# Side-chain swaps in an antibody Fv designed against GarA

Target, the glycogen accumulation regulator GarA: MILKLTPLIKGSGPSILLQRPIYLVGRHRECDLRLDLPKISRRHCCLALAYDRLFIRDLGSRNGVRVNGRDVAETQLFRGDEIAIGPLIFRVEEEIPRGASPSPASASRRTSASPQGADEPPEIDLVPLDDV

Starting antibody Fv: VH: QVQLVQSGAEVKKPGASVKVSCKGSGYALNIPIIHWVRQAPGQRLEWIGEIDVVDSEPYYNQKFKGRVTLTVDISASTAYMELSSLRSEDTAVYYCARKADGIVIFWQLGVWGQGTLVTVSS VL: DVVMTQSPLSLPVTPGEPASISCRSSQSLLSLTGLIELNWYLQKPGQSPQLLIYGASNRASGVPDRFSGSGSGTDFTLKISRVEAEDVGVYYCMQSLSEPWTFGQGTKVEIK

The site is formed mostly by target loops and has two characters. Target R27, R29, R34 and R42 face acidic antibody residues, while target P14, I16, Y23, L37, P38 and L88 offer largely nonpolar surfaces. Target D36 meets both CDR-H1 and CDR-H3.

Antibody residues are labelled heavy or light, and numbering is sequential along each chain. All structures and binding effects described here are predicted by computation rather than measured experimentally.

## 1. Heavy F106L

Heavy F106, in CDR-H3, rests against target P14. The F106L mutant is predicted to bind more tightly than the starting design, and it becomes the working design.

Leucine keeps the proline contact, and the backbones of heavy V104 and I105 now hydrogen-bond to the backbone of target S12. The smaller side chain may let the two loops approach closely enough to pair.

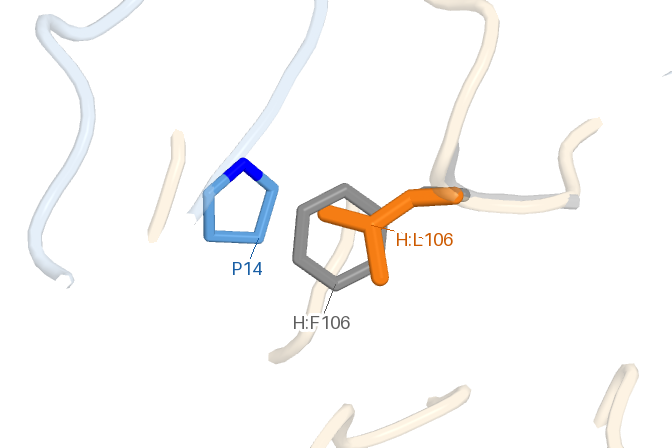
Heavy F106L beside target P14, with the old binder laid onto the new pose, the old side chain in gray, the new one in orange and the target in blue. Throughout, dashed lines are the polar contacts of just the one model drawn; the text counts only contacts that most of the models share.

## 2. Heavy A28V

Heavy A28, in CDR-H1, has no lasting contact with the target. The swap to valine leaves predicted affinity about the same, so alanine stays.

Valine also finds no steady partner, although heavy I105 picks up target P7 elsewhere. The added bulk probably lies too far from the interface to matter.

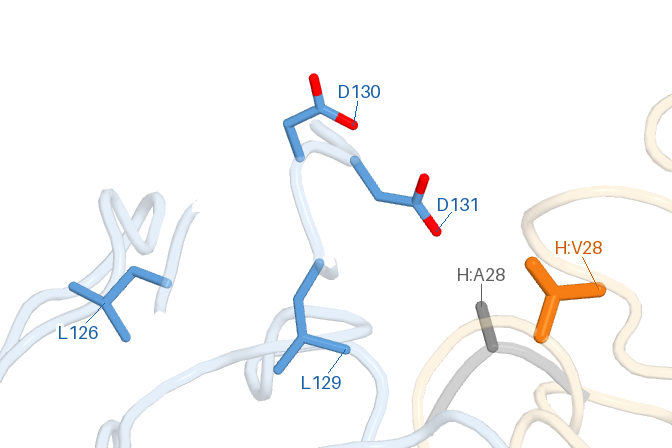
Heavy A28V, shown with target L126, L129, D130 and D131.

## 3. Light L32S

Light L32, in CDR-L1, lies against target R20 and D32, and its backbone hydrogen-bonds to target Y23. Modeling suggests that the antibody gains affinity upon L32S, and the swap is kept.

Serine preserves the contact with target R20 and the backbone bond, but no longer reaches target D32. A bulky hydrocarbon may be a poor neighbor for these two charged residues, which a small side chain leaves more open to water.

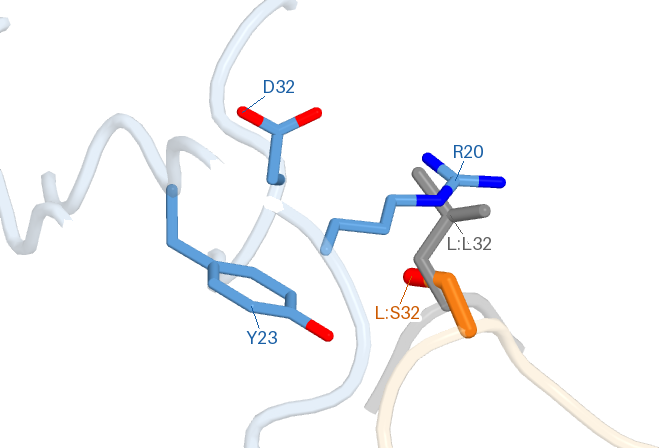
Light L32S with target R20, Y23 and D32.

## 4. Light S32A

This swap removes the hydroxyl from light S32, which touches target R20 and bonds through its backbone to target Y23. The mutant is expected to bind about as well as the working design, which retains serine.

Alanine makes the same contacts. Elsewhere, heavy W107 gains a hydrogen bond to the backbone of target R34, and light E99 settles against target R29. Since alanine serves as well as serine, the advantage over leucine probably comes from small size.

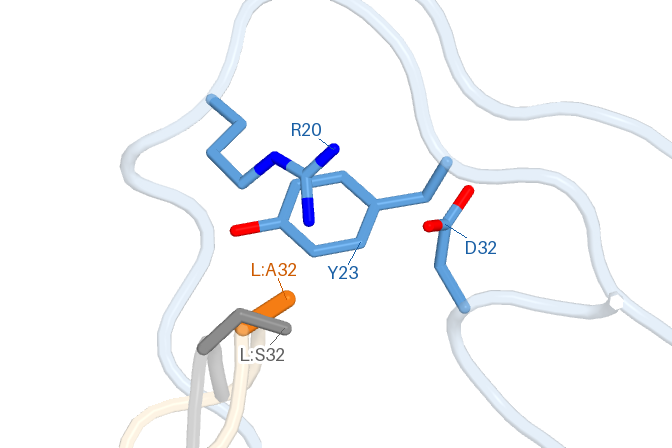
Light S32A with target R20, Y23 and D32.

## 5. Light T33W

Light T33, in CDR-L1, sits against target I16 and Y23 and shares a backbone hydrogen bond with target L17. The T33W swap compromises predicted affinity and is dropped.

Tryptophan keeps these contacts and adds target D32, but heavy I105 loses both its backbone bond to target S12 and its contact with target P14. The large ring may disturb the seating of CDR-H3, which shares this part of the target surface.

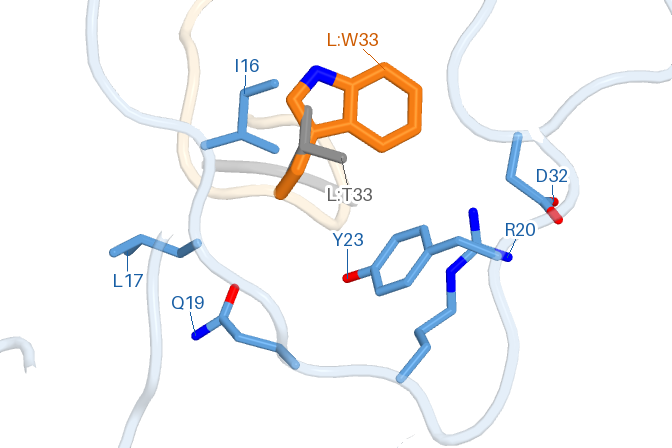
Light T33W among target I16, L17, Q19, R20, Y23 and D32.

## 6. Heavy I33F

Heavy I33, in CDR-H1, touches target D36 and hydrogen-bonds to it through the backbone. In the model, the antibody gains affinity upon I33F, and phenylalanine enters the working design.

The ring gives up target D36 to lie against target R27 and R34. Heavy V104 takes up target D36 through packing and a backbone bond, and heavy I105 reaches target P7. Aromatic faces pair well with the flat, positive ends of arginines, which plausibly contributes alongside the new CDR-H3 contacts.

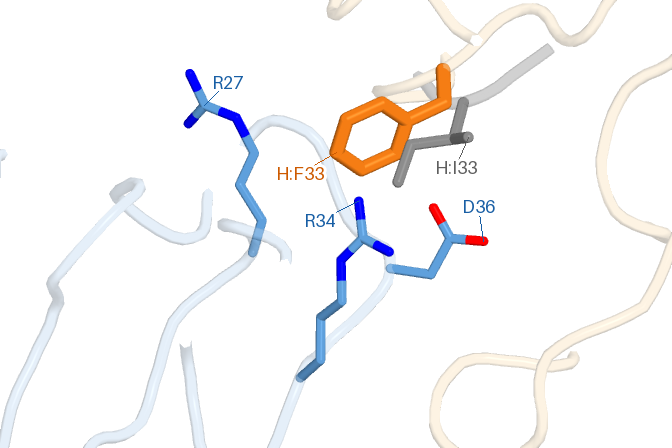
Heavy I33F with target R27, R34 and D36.

## 7. Heavy D55E

Heavy D55, in CDR-H2, forms salt bridges with target R27 and R42. The D55E mutant is predicted to bind less tightly than the working design, so aspartate stays.

Glutamate bridges target R27 and R62 and merely touches target R42. Heavy D52 stops packing against target R27, while heavy P32 gains that contact and heavy Y59 hydrogen-bonds to target H28. With charge unchanged, the extra length may fit the arginine cluster less well, although these mixed changes point to no single cause.

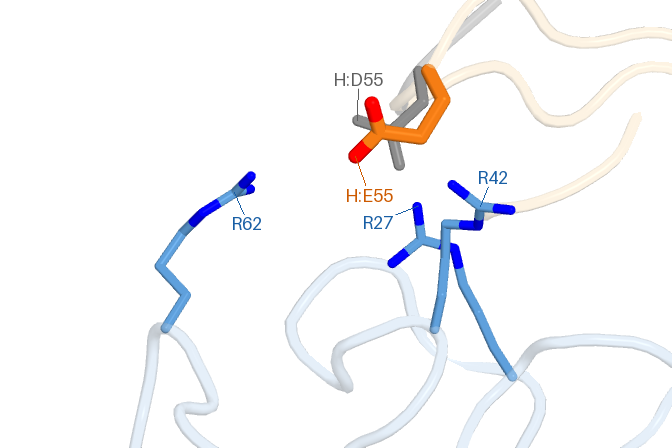
Heavy D55E with target R27, R42 and R62.

## 8. Heavy I105Y

Heavy I105, in CDR-H3, nestles among target P7, G13, I16 and F90 and pairs its backbone with that of target S12. The I105Y swap has little effect on computed affinity and is not adopted.

Tyrosine loses target P7 and the S12 bond, but touches target P14 and L35 and hydrogen-bonds to the P14 backbone. Heavy V104 also stops packing against target D36. The gains and losses appear to cancel, suggesting that this patch accepts either an aliphatic or an aromatic group.

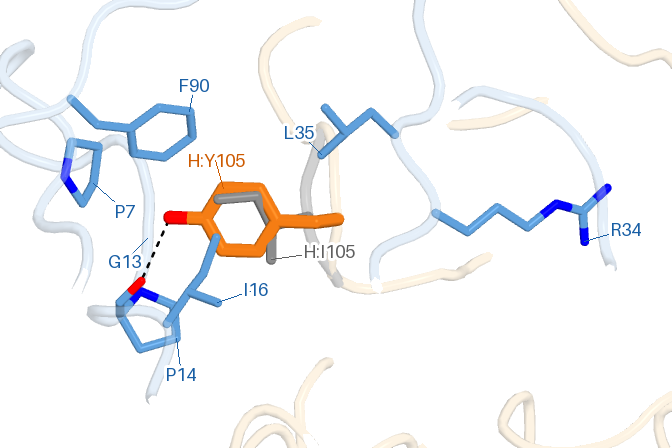
Heavy I105Y among target P7, G13, P14, I16, R34, L35 and F90.

## 9. Heavy G102R

Heavy G102, in CDR-H3, only grazes target G11 and S12. Modeling suggests that the antibody retains its affinity upon G102R, and the working design keeps glycine.

Arginine brushes the same residues just as lightly and forms no salt bridge. Its long side chain probably stays in solvent.

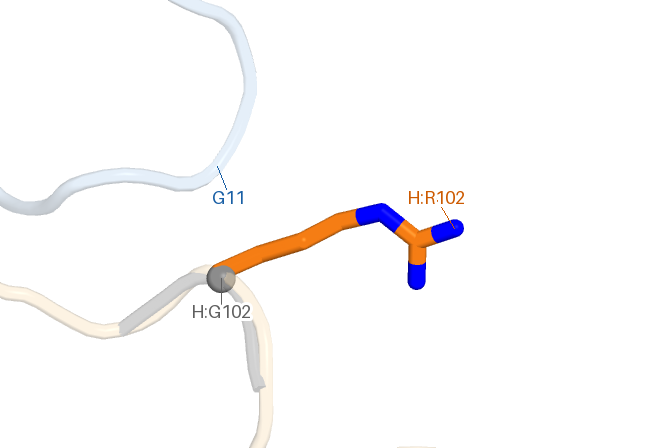
Heavy G102R near target G11.

## 10. Heavy P32A

Heavy P32, in CDR-H1, contacts target D36, L37 and P38. The P32A mutant is expected to bind more tightly than the working design, and alanine is carried forward.

Alanine holds on to target L37 and P38, while neighboring heavy F33 adds target D36 to its contacts. Removing the rigid proline ring may give the phenylalanine room to settle. The predicted gain comes even though heavy D52 loses its packing against target R27 and heavy D55 its salt bridge to target R42. Loss of that bridge alone is therefore unlikely to explain step 7.

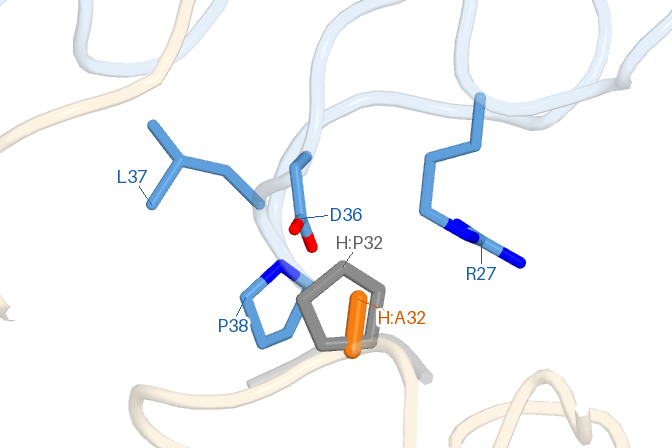
Heavy P32A with target R27, D36, L37 and P38.

## 11. Heavy A32L

Heavy A32 touches target L37 and P38. The swap to leucine lowers predicted affinity, and alanine remains.

Leucine additionally reaches target R27 and D36, and heavy D55 regains its bridge to target R42. However, heavy F33 loses its contacts with target R27, R34 and D36. Leucine seems to displace its aromatic neighbor. Together with step 10, this suggests that heavy position 32 serves best when it leaves space for that ring.

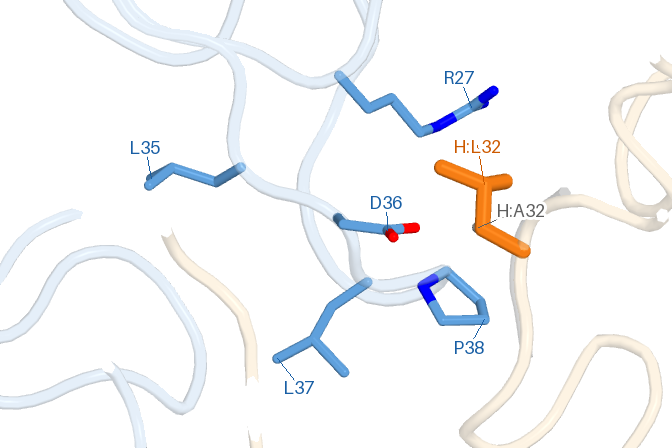
Heavy A32L with target R27, L35, D36, L37 and P38.

## 12. Heavy I31Y

Heavy I31, in CDR-H1, makes only glancing contact with target P38. Upon I31Y, the modeled antibody keeps about the same affinity, and the swap is set aside.

Tyrosine merely skims target D36 and P38. The backbones of heavy A32 and F33 gain hydrogen bonds to target D36, and heavy D55 touches target R42, while heavy A32 loses target L37. The loop appears to adjust without net benefit, leaving the side chain at the rim.

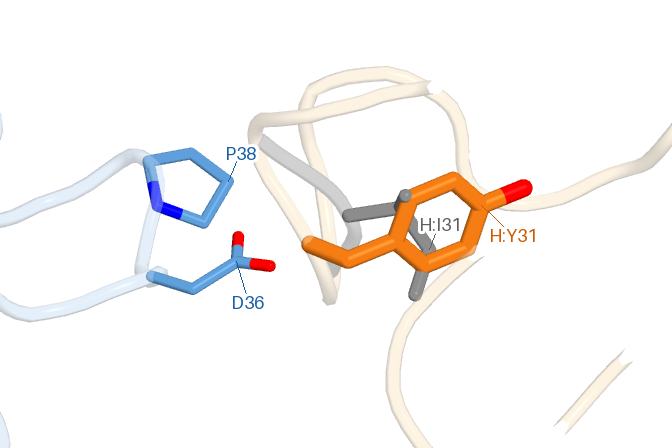
Heavy I31Y near target D36 and P38.

## 13. Heavy V104I

Heavy V104, in CDR-H3, lies against target L35, D36, L37 and L88 and shares a backbone bond with target S12. The V104I mutant is predicted to bind much as the working design does, so valine stays.

Isoleucine keeps the backbone bond and target L37 and L88, but loses target L35 and D36. Separately, light L35 comes to touch target I16. The retained contacts may be the important ones, and either branched side chain can supply them.

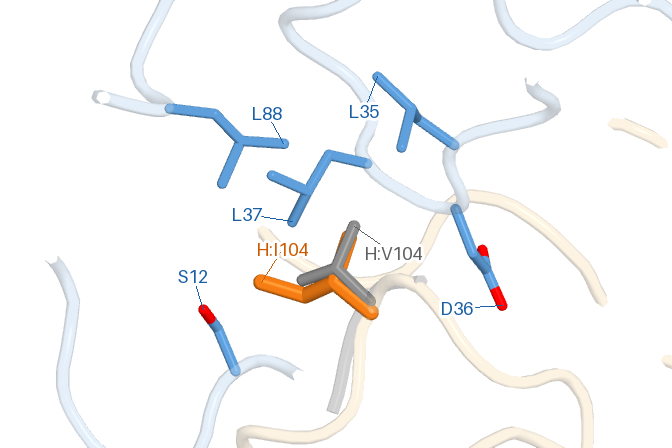
Heavy V104I with target S12, L35, D36, L37 and L88.

## 14. Heavy W107R

Heavy W107, in CDR-H3, covers target R34, L35 and D36 and hydrogen-bonds to the R34 backbone. The W107R swap spares predicted affinity but offers no gain, and tryptophan is retained.

Arginine touches only target R34, bringing two positive charges together, and heavy F33 loses its contact with that residue. New contacts form between heavy D52 and target R27, heavy V104 and target S12, and light L35 and target I16. These may compensate, but the contacts do not readily explain why so drastic a swap is tolerated.

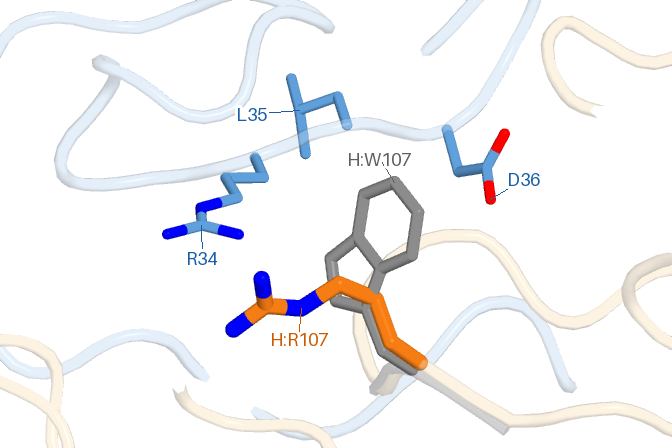
Heavy W107R with target R34, L35 and D36.

## The best design and what the target favors

The best design of the series carries heavy P32A, I33F and F106L with light L32S, and it is predicted to bind far better than the starting Fv.

Its sequence: VH: QVQLVQSGAEVKKPGASVKVSCKGSGYALNIAFIHWVRQAPGQRLEWIGEIDVVDSEPYYNQKFKGRVTLTVDISASTAYMELSSLRSEDTAVYYCARKADGIVILWQLGVWGQGTLVTVSS VL: DVVMTQSPLSLPVTPGEPASISCRSSQSLLSSTGLIELNWYLQKPGQSPQLLIYGASNRASGVPDRFSGSGSGTDFTLKISRVEAEDVGVYYCMQSLSEPWTFGQGTKVEIK

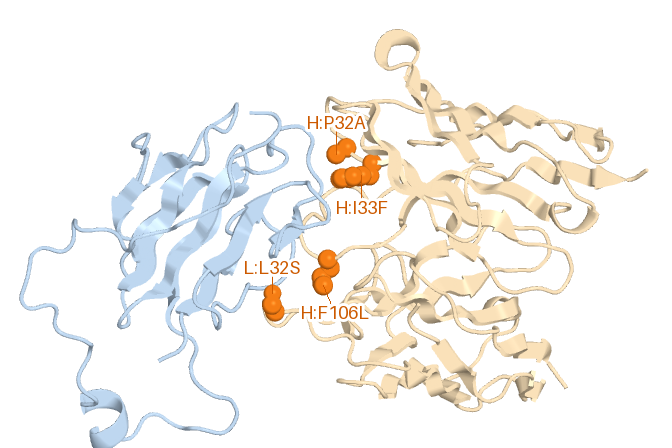
The whole final complex, with the target in pale blue, the antibody in pale orange and the side chains that differ from the start as orange spheres.

At the target's arginine-rich patch, the predictions favor an aromatic ring at heavy 33, lying against target R27, R34 and D36, with a small residue beside it at heavy 32. Acidic residues supply the salt bridges: heavy E50 and light E99 to target R34, heavy D52 and D55 to target R27, and heavy E57 to target R42. Of these, only heavy 55 is varied here, and it favors the shorter aspartate.

At the nonpolar patch, the predictions favor a hydrophobic CDR-H3 whose backbone can pair with target S12. Valine or isoleucine serves at heavy 104, isoleucine or tyrosine serves at heavy 105, and leucine is preferred to phenylalanine at heavy 106. In CDR-L1, they favor serine or alanine at light 32 and the compact threonine at light 33, positions whose backbones bond to target Y23 and L17.

The predictions argue against leucine at heavy 32 or light 32, proline at heavy 32, glutamate at heavy 55 and tryptophan at light 33. Larger side chains at the peripheral heavy positions 28, 31 and 102 bring no computed benefit, nor does arginine at heavy 107. A residue that touches more of the target can still lower predicted affinity, so each swap is best judged together with its effect on its neighbors.